Biochemist: The starting design is a 73-residue minibinder against a thioesterase from an unclassified Nocardioides.

The target, possibly one domain of the enzyme, is: MADLPERLAAIFADPPCAASLSTRVLDTRLRVAEPDATADAAHFSLELPQEAFGATGTAESYYLFLAASKALSGHVWAMYGDPGSEIESSMSLFSSVREPGTLTLTTEVLKKGRTIAFFRVTIQQNRKVIAECRSTRVFQA

The binder starts as: MTIEEFKEEAKKLAFENGLAVIFYSATENGEEYLYAIVVKKNGVDGVRIKLTDDEETIKKALEEFKKLLEEAR

A model of the two together, with the target as the first chain:
């Protein structure tokens, strides 16, 4: 089998994964940051599109949520061949994003059981954690 | 309307417009919210409610969500 970094790069290079999430505004904005992904962690960069910034000049948090969900689905798909079905998700937003710039996302497998798994996605700007997402997904055995 | 009624009605309205609604909870500035969002062709729109909002406020949020679904795309 190809190793995880190669599978992850292929998934994000080929739009089928992006199309299945139906988030065209993020299709070219979320990228694998480094080829050092492991089963437990992967790294991405994100450039928010201009439309993510609302009338207040701060990014709408749901663009961050969707980017995290897309990155995690790619990581999980690359690992297991199945992104799973998300049964619970949450986000803690610690800081607002007030200007365009590169964000980094780190997807983590906290625990993977046979049928249920727990994940975290950490979003940073300038090495400052701005948000943390948690996701619980179920898989067919 | 209750939060559960909001979720059921939001799902129904999104489906009628050819869209899928996504729900997630968020903590922002010490407040807990429920977000209801839809991914459209050219963007993402959504509304949020506080978990402590009264039923009239939640009903208004559903009305705002309905307007978002009827907007372009």

How does it sit?

Structural biologist: All structures and effects here come from a prediction model, so real binding may differ. The binder's first strand pairs with a target strand, its S25 and T27 making backbone hydrogen bonds to the target's M91 and L93. Its Y24, Y35, I37, V39 and V44 cover a target helix bearing Y62, Y63, F65 and L66, while its E28 and Y35 hydrogen-bond to the target's S61.

Biochemist: Round one mutates the binder from A to E at position 20, Y to E at 35 and V to I at 39. What happens?

Structural biologist: A20 has no stable contact, Y35 touches the target's S61 and Y62, and V39 its T23 and L66. The modelled interaction gets weaker, so the start remains our reference, the best design so far. E35 keeps the S61 bond, but both it and the binder's Y24 lose packing on Y62. Reduced cover of that ring may contribute.

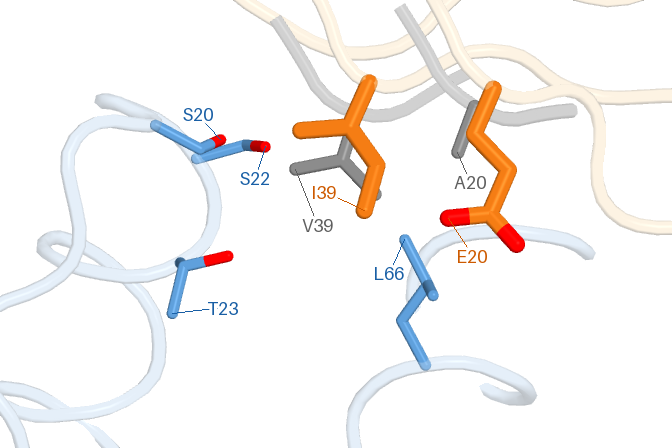
V to I at 39 and A to E at 20 near target S20, S22, T23 and L66, with old side chains gray, new ones orange and target residues blue. Only one of the repeated predictions is pictured each time, with dashes for its possible hydrogen bonds; some don't hold up in repeat predictions, and the text doesn't count them.

Biochemist: What about I to L at position 22, with V to I at 39?

Structural biologist: I22 grazes the target's F65 and L66, and V39 rests on its T23 and L66. The pair is predicted to weaken binding greatly. Both new residues reach only L66, and a hydrogen bond to target S61 passes from the binder's E28 to its Y24. These modest changes hardly explain the drop.

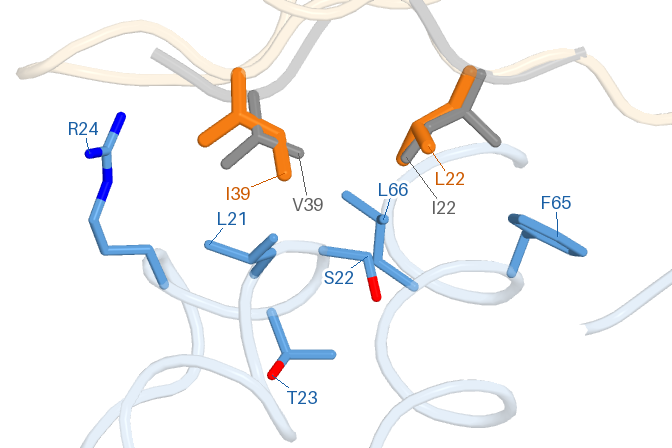
V to I at 39 and I to L at 22, near target T23, F65 and L66.

Biochemist: Next come A to E at position 20, A to L at 26 and V to I at 39.

Structural biologist: A26 only brushes the target's M91; the other two sit as before. The modelled interaction gets stronger, and this becomes the reference. The pose shifts, with L26 packing on target S61 and M91, and I39 on target S20 and L66. Leucine plausibly fills space that alanine leaves empty, though no variant isolates it.

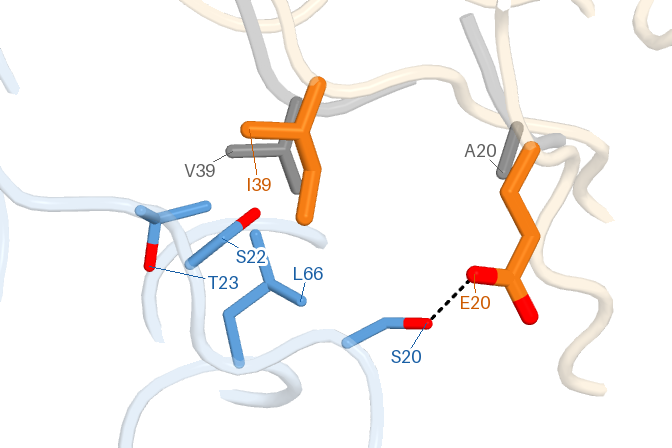
V to I at 39 and A to E at 20, near target S20, S22, T23 and L66.

Biochemist: From there, S to K at position 25 and Y to E at 35?

Structural biologist: The binder's S25 pairs through its backbone with target S89 and M91, while Y35 now scarcely reaches target S61. Together they are predicted to strengthen binding, and both carry forward. K25 keeps the pairing and packs on target S90; E35 hydrogen-bonds to S61 and touches Y62. Either could help. E35 also appeared in the weaker first round, so its value may depend on its neighbours.

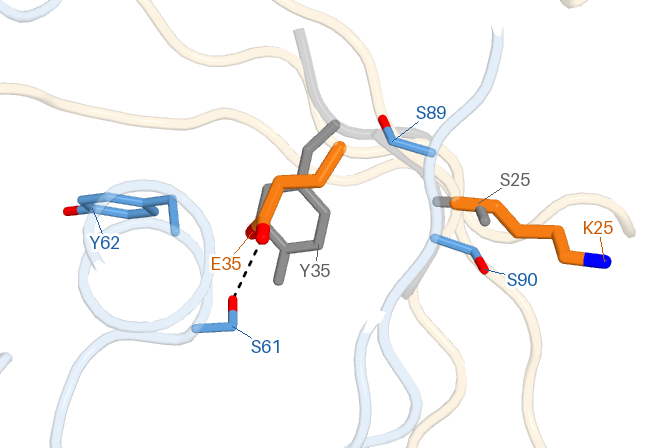
S to K at 25 and Y to E at 35, with target S61, Y62, S89 and S90.

Biochemist: And I to L at position 22 alone?

Structural biologist: I22 still lightly touches the target's F65 and L66. Predicted binding is essentially unchanged, and the reference stands. L22 just grazes L66, so this position seems peripheral in the current pose.

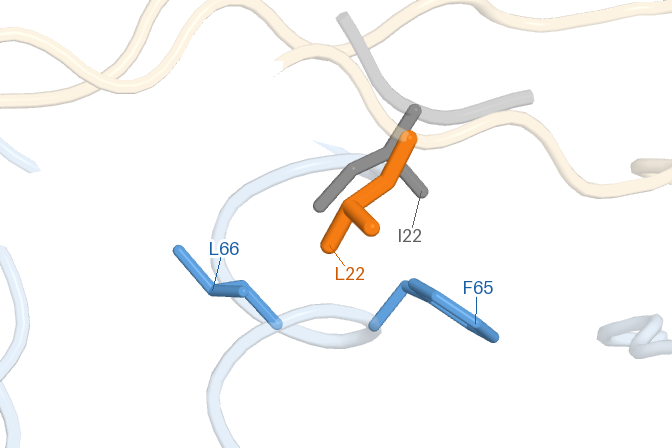
I to L at 22, beside target F65 and L66.

Biochemist: What does G to A at position 46 do?

Structural biologist: G46, on the third strand, hardly meets the target's Y62. The mutation strengthens the modelled interaction and joins the reference. A46 packs on Y62, and the binder's Y24 gains a hydrogen bond to that residue's backbone, although E35 loses its packing there. The added methyl probably fills a small gap against the ring.

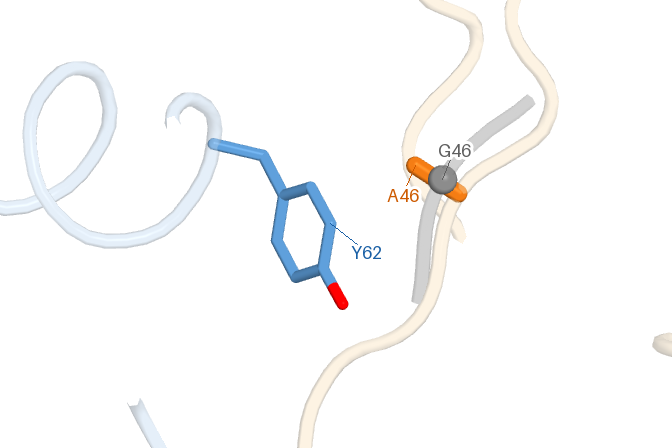
G to A at 46, beside target Y62.

Biochemist: Now K to E at position 25, L to R at 26 and D to K at 45.

Structural biologist: K25 lies along target S89 to M91, L26 rests on target S61 and M91, and D45 skims target Y62. Predicted binding weakens sharply. No reliable pose emerges, so there are no new contacts to read. Putting charge into the packed site at 26 is one possible cause.

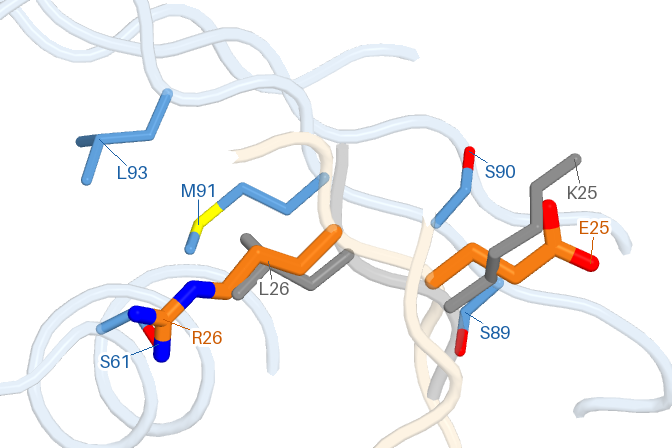
K to E at 25 and L to R at 26, with target S61, S89, S90, M91 and L93.

Biochemist: How about F to Y at position 23, K to R at 25 and D to R at 45?

Structural biologist: F23 brushes target S89, K25 pairs with that same strand, and D45 is marginal. The modelled interaction holds about level, so none is kept. R25 forms a salt bridge with target E88, and Y23 a backbone hydrogen bond with S89. Such polar contacts may gain little if they merely replace bonds to water.

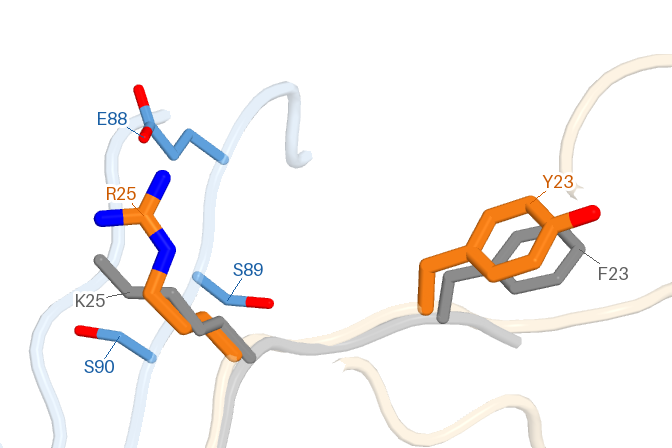
K to R at 25 and F to Y at 23, with target E88, S89 and S90.

Biochemist: Then E to K at position 20 and I to E at 37?

Structural biologist: E20 grazes the target's L21 and S22, and I37 packs on its Y62 and F65. These are predicted to weaken binding severely. The binder adopts a different pose, with E37 against target R127 and K20 without a lasting partner. A carboxylate is probably costly to bury against those aromatic rings.

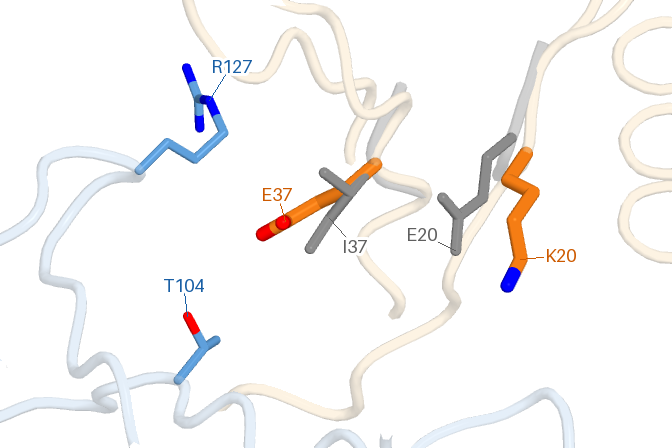
I to E at 37 and E to K at 20, with target T104 and R127 and the old binder laid onto the new pose.

Biochemist: What follows from L to A at position 26, E to P at 35 and A to D at 46?

Structural biologist: L26 contacts the target's S61 and M91, E35 bonds to its S61, and A46 sits on its Y62. The modelled interaction gets much weaker, and the binder cannot be placed with confidence. Each is suspect: alanine removes packing, proline disrupts strand hydrogen bonding, and aspartate puts charge against a ring.

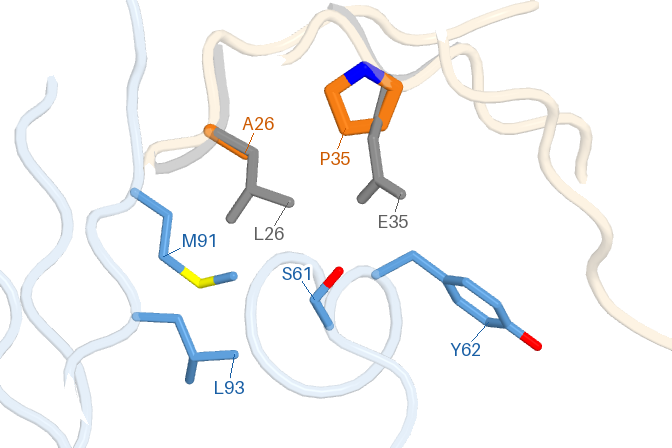
L to A at 26 and E to P at 35, with target S61, Y62, M91 and L93.

Biochemist: Take E to D at position 20 and E to K at 35.

Structural biologist: E20 sits at the rim, and E35 hydrogen-bonds to target S61. Binding is predicted to weaken. D20 has no regular contact, K35 scarcely reaches S61, and the binder's R48 loses its own bond to that serine. Lysine cannot accept a hydrogen bond as glutamate does, and it may repel R48.

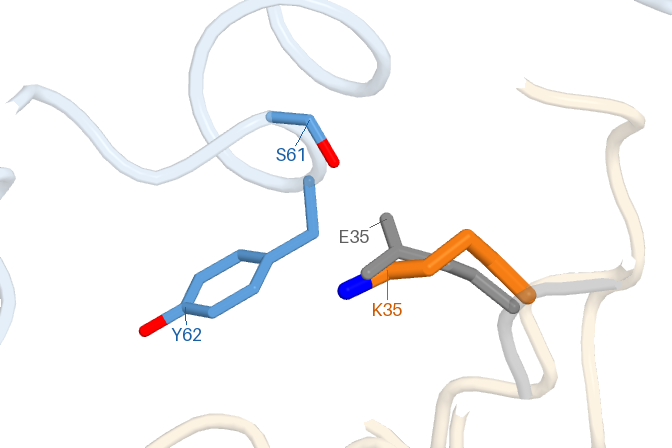
E to K at 35, near target S61 and Y62.

Biochemist: And E to W at position 20 with I to L at 37?

Structural biologist: E20 skims the target's L21 and S22, while I37 covers its Y62 and F65. The result is a weaker modelled interaction. W20 finds no stable partner, and L37 keeps Y62 but trades F65 for L66. Isoleucine's shape may fit better, though the tryptophan could share responsibility.

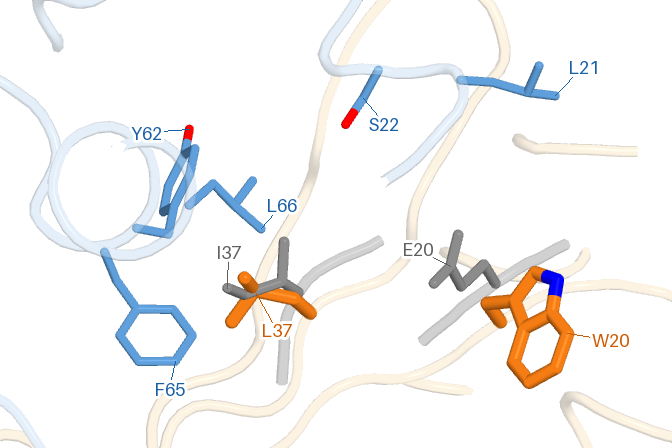
I to L at 37 and E to W at 20, with target L21, S22, Y62, F65 and L66.

Biochemist: What about L to R at position 26 by itself?

Structural biologist: L26 lies against the target's S61 and M91. This one mutation is predicted to weaken binding markedly. Arginine keeps both contacts and even hydrogen-bonds to S61, but the binder's R48 loses its bond there, and its T27 comes off target S92. The new bond probably cannot repay burying a charge near another arginine.

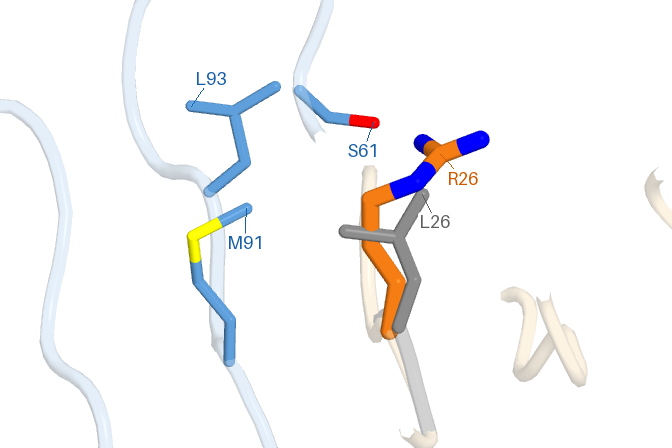
L to R at 26, with target S61, M91 and L93.

Biochemist: Next, Y to H at position 24 and V to S at 44.

Structural biologist: Y24 hydrogen-bonds to the target's S61 and Y62 backbone, and packs on its Y62, F65, S89 and M91. V44 touches the target's V25, Y62 and L66. The modelled interaction weakens. H24 loses the hydrogen bonds and Y62 packing, while S44 retains only Y62. Both smaller, polar residues likely leave hydrophobic surface uncovered.

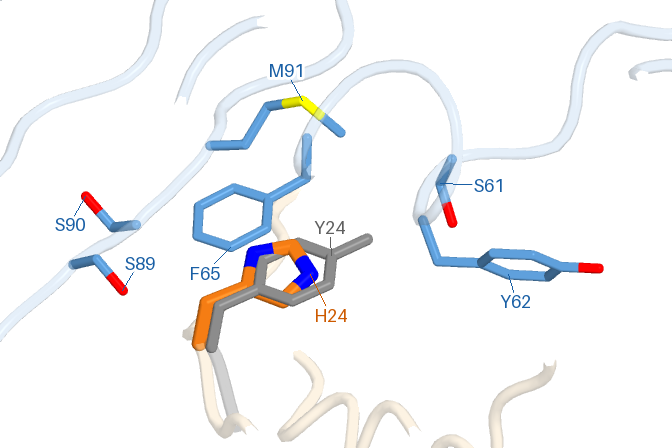
Y to H at 24, with target S61, Y62, F65, S89 and M91.

Biochemist: How do I to L at position 22 and Y to R at 24 fare?

Structural biologist: I22 is peripheral, whereas Y24 bridges the target's helix and strand. Predicted binding gets far weaker, with no dependable pose. Since L22 alone made little difference earlier, arginine is the likelier cause, bringing charge where an aromatic ring fits.

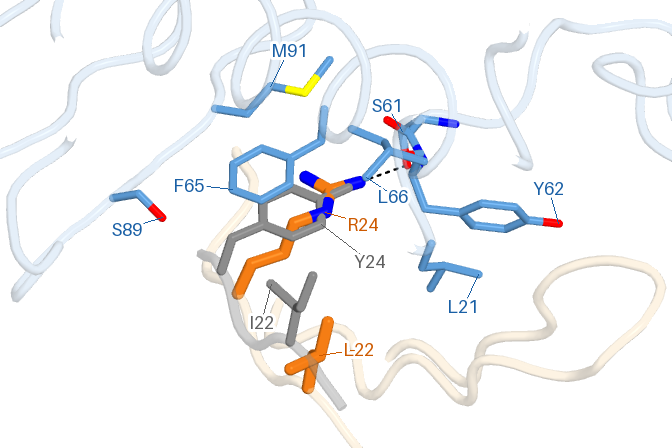
Y to R at 24 and I to L at 22, with target S61, Y62, F65, L66 and M91.

Biochemist: Consider Y to F at position 24, L to F at 26 and E to V at 35.

Structural biologist: Y24 and L26 both pack on target M91, and Y24 and E35 both bond to target S61. The combination greatly weakens the modelled interaction. F24 still packs broadly and F26 reaches target L93, but neither F24 nor V35 has a side chain that can hydrogen-bond. Lost polar anchoring may matter, as may crowding by F26.

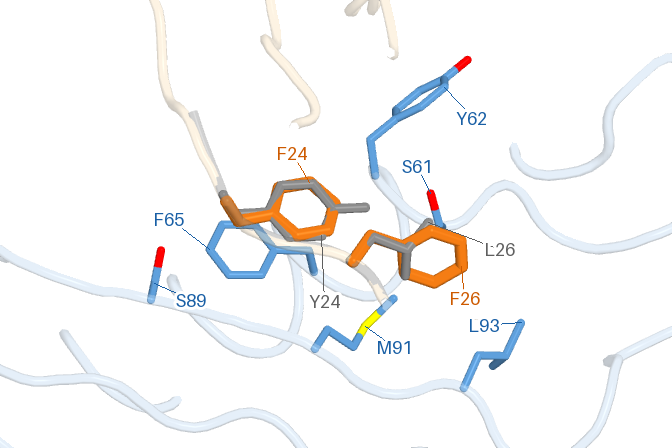
Y to F at 24 and L to F at 26, with target S61, Y62, F65, M91 and L93.

Biochemist: What of E to Y at position 20, E to V at 28 and E to Y at 35?

Structural biologist: E20 is at the rim, E28 rests on target L93, and E35 bonds to target S61. A large weakening of binding is predicted. Y20 makes no consistent contact and V28 keeps L93, but Y35 only grazes S61, and the binder's R48 loses its bond to it. In this pose, glutamate at 35 may help position R48.

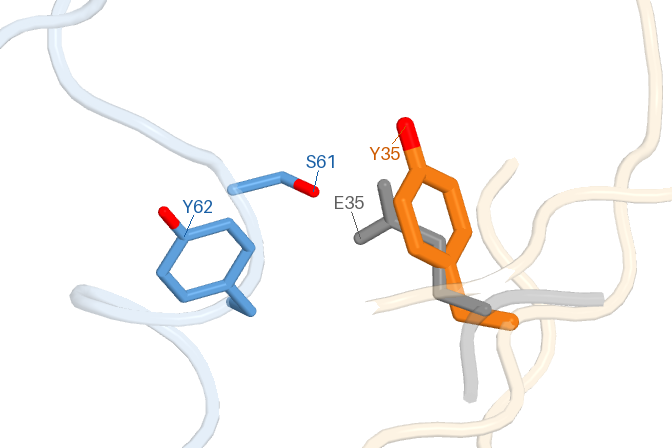
E to Y at 35, near target S61 and Y62.

Biochemist: And K to L at position 40, V to L at 44 and D to G at 45?

Structural biologist: K40 has no stable contact, V44 packs on the target's V25, Y62 and L66, and D45 skims its Y62. The modelled interaction stays much the same, as does the reference. L44 trades target V25 for packing and a backbone hydrogen bond with Y63, suggesting that either hydrophobic residue serves.

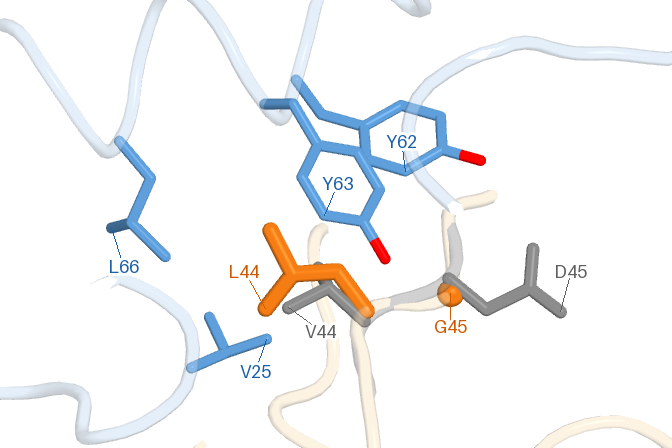
V to L at 44 and D to G at 45, with target V25, Y62, Y63 and L66.

Biochemist: Which design is best overall?

Structural biologist: The one from round six, carrying E20, K25, L26, E35, I39 and A46. Its modelled interaction is far stronger than the start's, and its interface is confidently predicted.

Its sequence is: MTIEEFKEEAKKLAFENGLEVIFYKLTENGEEYLEAIVIKKNGVDAVRIKLTDDEETIKKALEEFKKLLEEAR

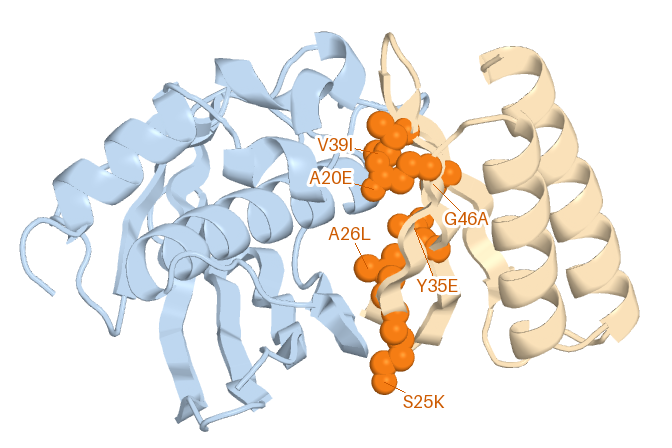
The final complex, with the target pale blue, the binder pale orange and side chains that differ from the start as orange spheres.

Biochemist: So what does this target want from a binder?

Structural biologist: The predictions favor backbone pairing from binder positions 25 and 27 to the target's S89, M91 and L93, with lysine or arginine suiting 25. Beside that, they favor tyrosine at 24 for both packing and hydrogen bonds, and leucine at 26 against target M91. The target's Y62, F65 and L66 are best covered by hydrophobic residues: isoleucine at 37, valine or leucine at 44 and alanine at 46, with I39 alongside. Target S61 takes polar partners, here the binder's Y24, E35 and R48.

Many of these preferences are inferred from combined mutations; the clearest are alanine over glycine at 46 and leucine over arginine at 26. The predictions argue against charge at 24, 26, 37 or 46, proline at 35, and stripping S61 of its hydrogen bonds.